Substitutions in a minibinder against a DUF2129 domain-containing protein

The target was a DUF2129 domain-containing protein from Thermoactinomycetaceae.

Target sequence: MSIEIAERLGLAVWVKDLKAARSLGRMGNIHYVSKRLKYVFLYIDGRKADRMIPRIERMPFVTRVERSLRRELATEFHS

Starting binder sequence: NDPYEMDPDTMLEIGLEIGQSIIELARKYGLPEIEEEFNFILSKMKEAVAKIRAGEKADELQYYFDRVNALYGRIMRIIKELEAQ

Here is the predicted structure of the unmutated complex.
Amino acid sequence: MSIEIAERLGLAVWVKDLKAARSLGRMGNIHYVSKRLKYVFLYIDGRKADRMIPRIERMPFVTRVERSLRRELATEFHS
Amino acid sequence: NDPYEMDPDTMLEIGLEIGQSIIELARKYGLPEIEEEFNFILSKMKEAVAKIRAGEKADELQYYFDRVNALYGRIMRIIKELEAQ
């Protein structure tokens, strides 16, 4: 049994219509929804990103997908 | 370059918007340490964007953007725990 290090990849998914964007919850974990800027910030499994980003980009209500590069970061500071 | 890579100004804009939510929640639930952590992160993001606007690279912008999102996740978990009591 290996240590499971699940890398989470953040995506800003820009949308024409926030009502339709709720379906993005089937693609990943909806982290934040901006009505003002019309985006959904979504966390997906980074291992699936190559498959998932094109699928999200093809959705009719999606205008653009931007990837936030993920780094392994300590959540506690050592000095 | 990477056609999906998020623009630095967009990172700051998103970070500020999420951070407004962090600040409001931190004040509502009496969590000043979280507000202080966001203010520190914001100052670092602003410094990084200023460097980029001056034509320099500032790879640390991504690190601090990730920290804003992590901080938002943290305060949401704390609130869930508080409201479950």

Every structure described here, and every effect on binding, came from computation and was not measured in an experiment.

1. The first candidate carried E17R, in the binder's first helix. In the parent, here the starting design, E17 formed a salt bridge with target R36, hydrogen-bonded to S34 and lay against Y32 and L37. The substitution was predicted to weaken binding greatly. No reliable bound structure emerged, but reversing the charge probably turned an attraction to R36 into a repulsion.

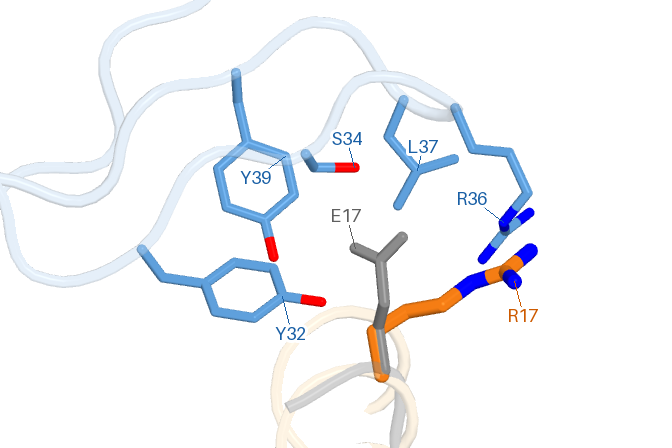
E17R laid onto the parent's pose, with the old side chain in gray, the new one in orange and target Y32, S34, R36, L37 and Y39 in blue. In every panel, a dashed line is a polar contact in that particular model; only those that persist from model to model count as bonds in the text.

2. F65I changed a residue in the binder's third helix whose ring rested on target F41 and S68. Predicted affinity fell sharply. The candidate could not be placed on the target with confidence. Isoleucine is hydrophobic too, but being shorter and branched, it may have been unable to reach F41 as the flat aromatic ring did.

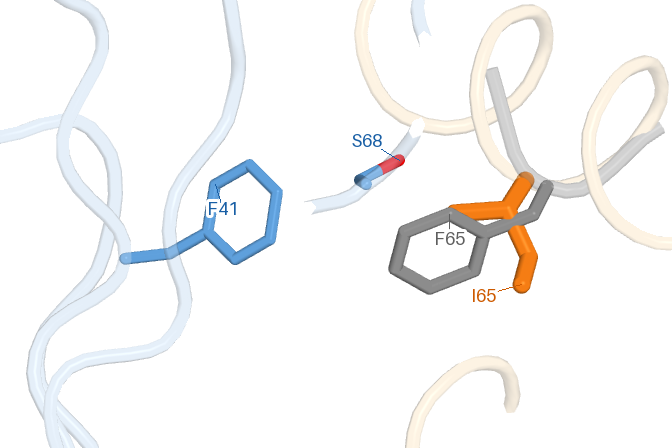
F65I superimposed on the parent's pose, beside target F41 and S68.

3. Back in the first helix, I14E replaced a side chain that nestled against target W14 and Y39. This was predicted to be highly damaging, and the binding arrangement became uncertain. A likely cause was the cost of drawing a carboxylate out of water and setting it against aromatic rings.

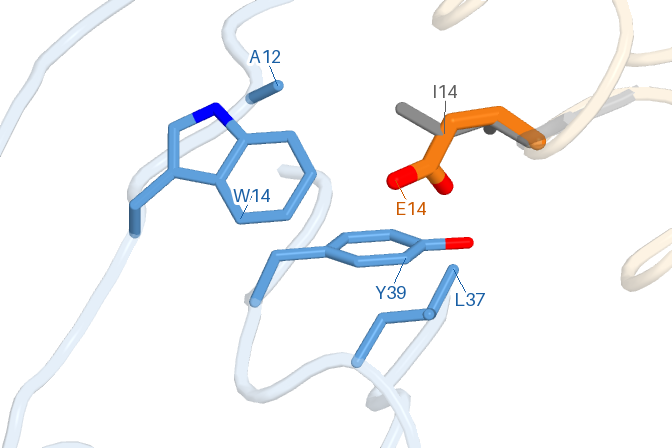
I14E laid onto the parent's pose, with target A12, W14, L37 and Y39.

4. E17K put lysine in place of the glutamate that paired with target R36 and hydrogen-bonded to S34. The candidate was predicted to bind far more weakly than the parent. It gave no dependable structure to inspect, but lysine, like arginine, would have brought a positive charge toward R36 and removed a hydrogen-bond acceptor.

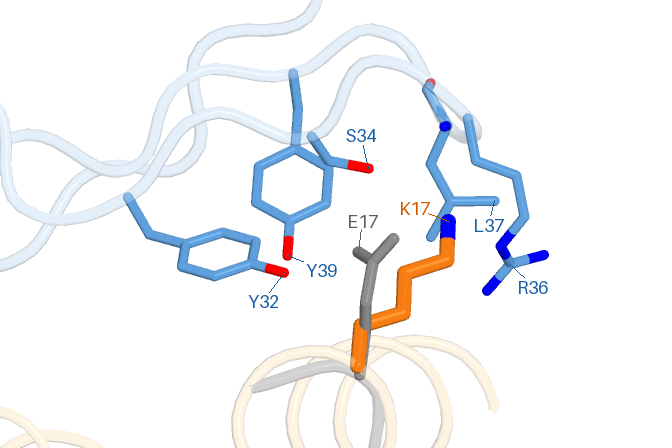
E17K overlaid on the parent's pose, among target Y32, S34, R36, L37 and Y39.

5. I14A shortened the isoleucine lying against target W14 and Y39 to a methyl group. This was expected to hurt binding badly. The complex could not be modelled reliably. Since alanine added no charge, the result suggested that the position needed enough nonpolar bulk to meet the two rings.

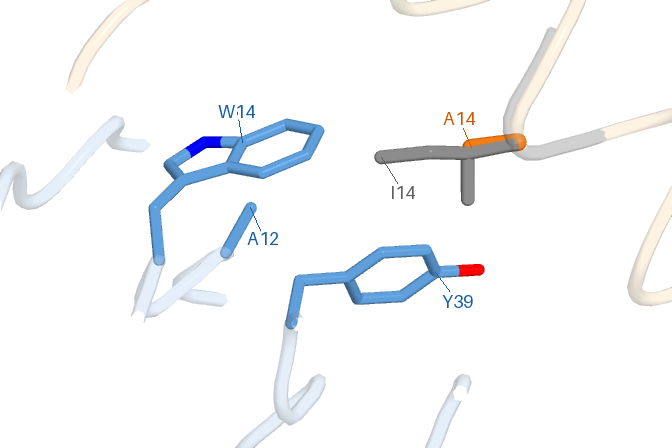
I14A placed on the parent's pose, near target A12, W14 and Y39.

6. I14L exchanged the same isoleucine, the partner of target W14 and Y39, for its isomer. Predicted affinity fell steeply, again without a trustworthy bound arrangement. Leucine kept the size and hydrophobicity but moved the branch one carbon farther from the backbone. Taken with glutamate and alanine, it suggested that this site depended on the particular shape of isoleucine.

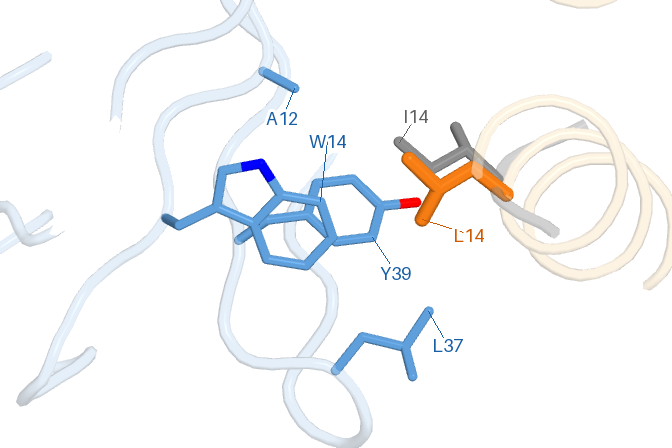
I14L laid onto the parent's pose, facing target A12, W14, L37 and Y39.

7. M6F lay in the binder's N-terminal loop, where M6 touched target E66 and shared a backbone-to-backbone hydrogen bond with R67. The substitution was predicted to be severely damaging, so the starting design remained the parent. The new contacts could not be established. Possibly a rigid ring did not fit where flexible methionine had let the two backbones approach.

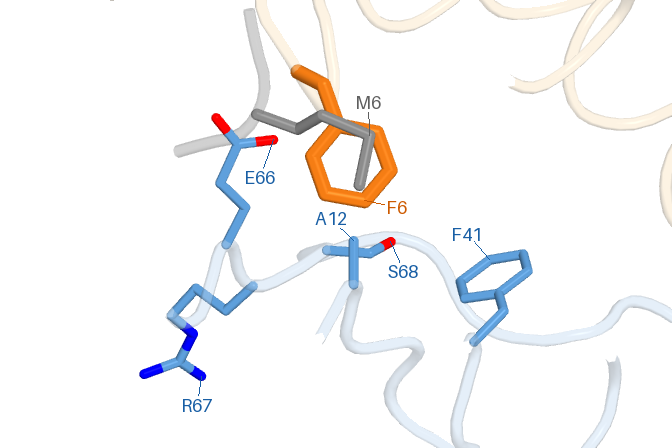
M6F with target A12, F41, E66, R67 and S68.

8. E13L altered a first-helix glutamate that leaned on target L37. Predicted affinity rose markedly, and this candidate became the parent. L13 also lay against L37, and matching one nonpolar side chain with another probably suited that spot better than holding a charge there. Elsewhere, binder M6 gained contact with target S68, while binder E17 lost its salt bridge to R36 and binder D66 its hydrogen bond to S68. The predicted gain came despite those losses.

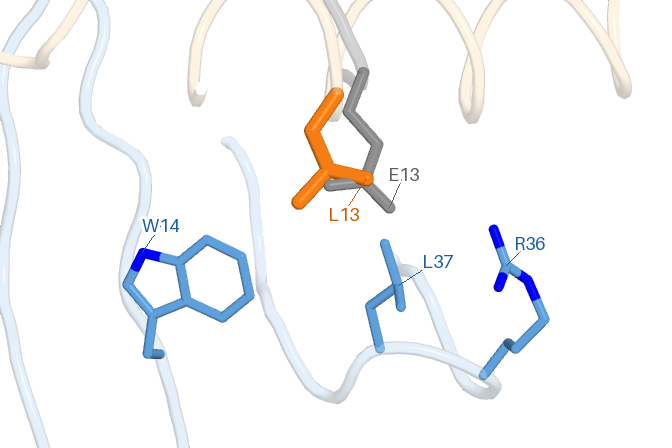
E13L alongside target W14, R36 and L37.

9. D7S replaced a loop aspartate that sat close to target E66, another negative residue. It was predicted to strengthen binding and was carried forward with E13L. S7 only grazed E66, so the benefit more likely came from relieving repulsion than from a new bond. Other binder residues shifted too: Y4 gained contact with target V65, I14 with F41 and E17 with S34. Hydrogen bonds were lost from binder E17 to target Y32 and Y39, and from binder N69 to target H31.

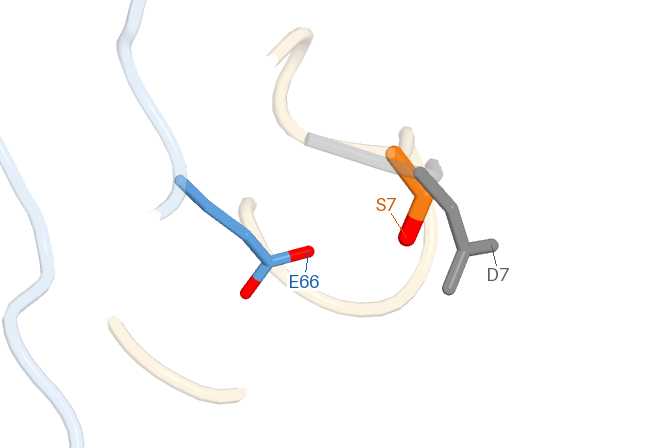
D7S next to target E66.

10. D66S made the same chemical exchange in the third helix, where the binder's D66 now rested against target R71. It was predicted to be tolerated, with little change either way, and the parent was retained. S66 merely brushed target R70 and E72, and the contacts of binder Y4 with V65 and binder I14 with F41 disappeared. The aspartate apparently contributed little, even beside an arginine.

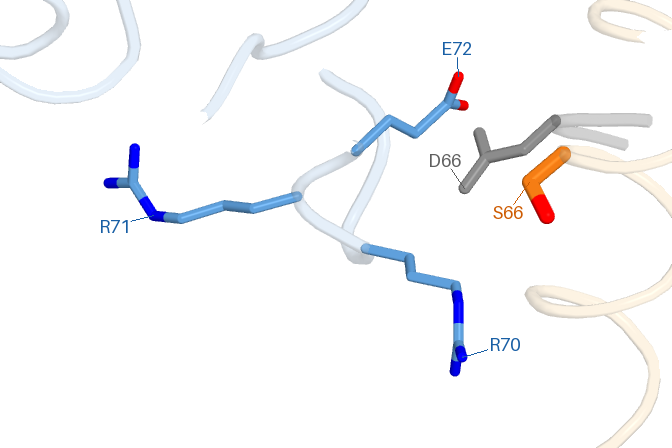
D66S near target R70, R71 and E72.

11. E17Y introduced an aromatic ring into the first helix. In the current parent's model, E17 again formed a salt bridge with target R36, hydrogen-bonded to S34 and touched Y32, L37 and Y39. The candidate was predicted to bind more weakly and was set aside. The binder adopted a different pose, in which Y17 hydrogen-bonded to the backbone of target G10 and R67 and lay among L11, A12, F41, E66, S68 and L69. A bulky, neutral residue probably could not sustain the original polar network, and the new arrangement did not appear to compensate.

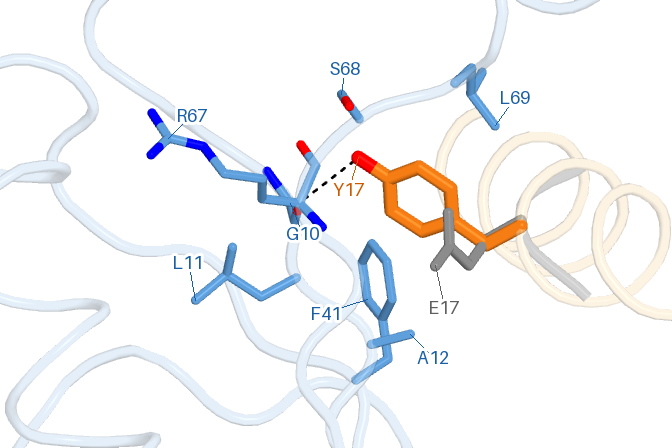
E17Y, with the parent laid onto the new pose, among target G10, L11, A12, F41, R67, S68 and L69.

12. The next candidate combined Y4R + Y72F. In the binder's loop, Y4 touched target I53, E57 and V65, hydrogen-bonded to E57 and paired its backbone with that of R67. In the third helix, Y72 rested on target H31 and Y32. Together the substitutions were expected to hurt, and neither was kept. R4 retained only the backbone bond and formed no salt bridge with E57, whereas F72 preserved both ring contacts. Nearby polar contacts also rearranged, with binder T10 losing a hydrogen bond to target E66 and binder E17 and N69 regaining theirs to Y39 and H31. The cost could have come from either substitution or from both.

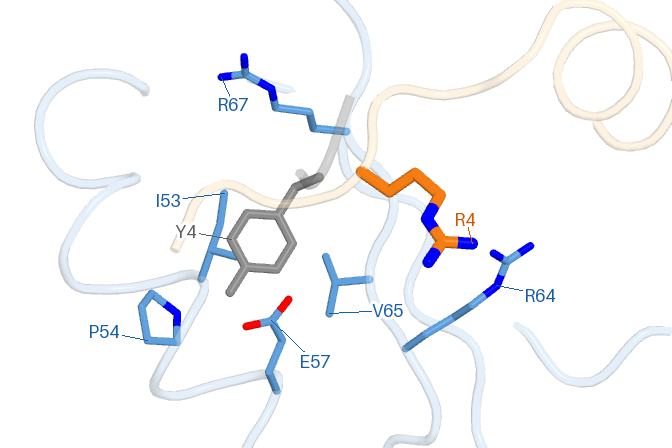
Y4R with target I53, P54, E57, R64, V65 and R67.

13. I18M + Q62Y changed two helices at once. I18, in the first, touched target Y32, while Q62, in the third, lay against target L69 and hydrogen-bonded to its backbone. The pair was predicted to be advantageous, and both substitutions entered the parent. M18 still met Y32, and Y62 rested on L69 without the hydrogen bond. Binder I14 gained contact with target W14, and binder E17 gained hydrogen bonds to Y32 and R36, while binder Y4 parted from V65 and binder T10 from E66. Flexible methionine may have settled better against Y32, or the new ring may have covered L69 more fully, but neither was tested alone.

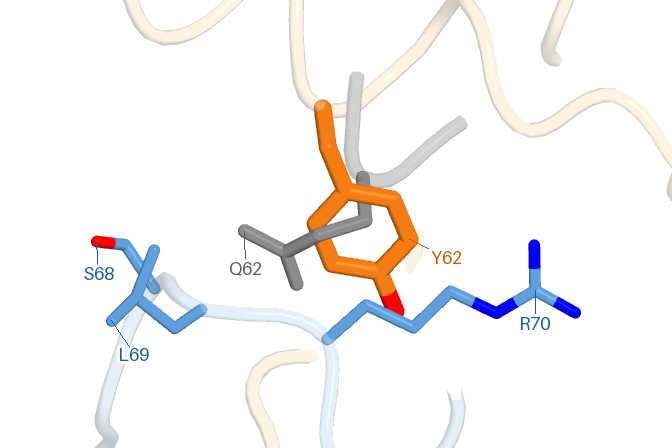
Q62Y beside target S68, L69 and R70.

14. E17K was then applied to this parent, whose E17 hydrogen-bonded to target Y32, S34 and Y39, touched L37 and formed a salt bridge with R36. Predicted affinity fell a long way, and glutamate stayed. This time the contacts could be read: K17 touched L37 and made a backbone hydrogen bond to Y32, but the side-chain network was gone and its positive charge sat near R36. Binder I14 and Q20 lost contact with target W14 and R36, respectively, although binder M18 reached H31. This supported the inference that the site favored a negatively charged hydrogen-bond acceptor.

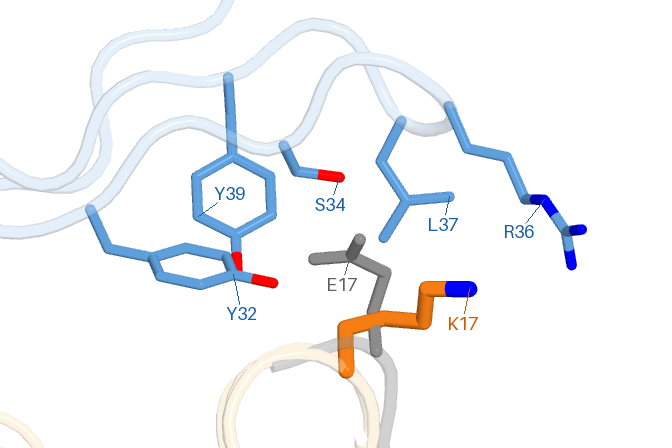
E17K surrounded by target Y32, S34, R36, L37 and Y39.

15. D59E lengthened an acidic side chain in the third helix that only skimmed target L73. Predicted affinity was essentially unchanged, and the substitution was not adopted. E59 made no consistent contact with the target, as might be expected at the fringe of an interface.

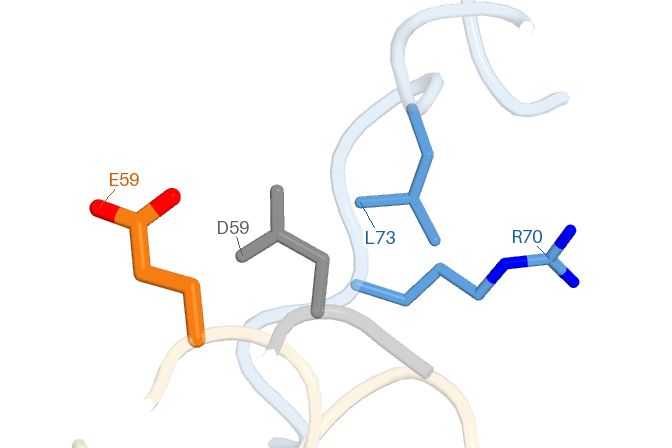
D59E with target R70 and L73.

16. Y4V replaced the loop tyrosine that lay against target I53 and E57, hydrogen-bonded to E57 and made a backbone bond with R67. It was predicted to be tolerated, binding about as well as the parent, which stayed in place. V4 kept only the backbone bond. Binder P3 gained contact with target R67, while binder D2 lost its salt bridge to R67 and binder M6 its contact with E66. The tyrosine ring thus seemed dispensable, so its loss alone was unlikely to explain the result for Y4R + Y72F.

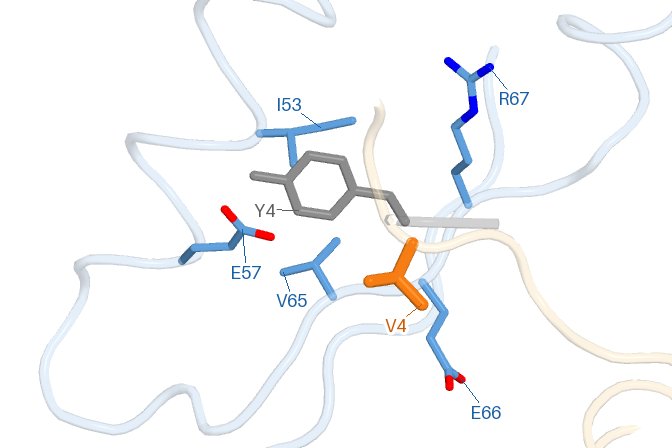
Y4V near target I53, E57, V65, E66 and R67.

The best design overall was candidate 13, carrying D7S + E13L + I18M + Q62Y. It was predicted to bind far more tightly than the starting design, and its interface was modelled with confidence.

Final binder sequence: NDPYEMSPDTMLLIGLEMGQSIIELARKYGLPEIEEEFNFILSKMKEAVAKIRAGEKADELYYYFDRVNALYGRIMRIIKELEAQ

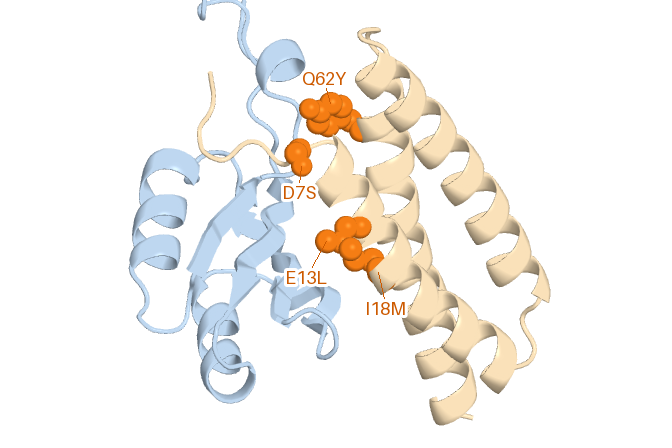
The whole final complex, with the target in pale blue, the binder in pale orange and the side chains that differ from the start as orange spheres.

Against this target, the predictions favored a first helix that combined a polar anchor with well-fitted nonpolar neighbors. Binder position 17 called for glutamate, facing target R36 and the hydroxyl groups of Y32, S34 and Y39. Position 14 preferred isoleucine against target W14 and Y39, and position 13 did much better with leucine than with glutamate against L37. In the third helix, phenylalanine was favored at position 65, against target F41 and S68. Binder M18 and Y62, on target Y32 and L69, were favored as a pair. Binder S21, N69 and Y72 also lined the patch around target H31 and Y32, though their individual importance was not established.

In the binder's loop, the predictions favored methionine at position 6 and neutral serine at position 7, with the backbones of residues 4 and 6 bonded to target R67. Binder positions 4, 59 and 66 allowed some latitude. The things to avoid, by these predictions, were a positive charge or tyrosine at binder position 17, a negative charge at position 7, a bulky ring at position 6, and the assumption that one hydrophobic side chain could stand in for another at positions 14 and 65.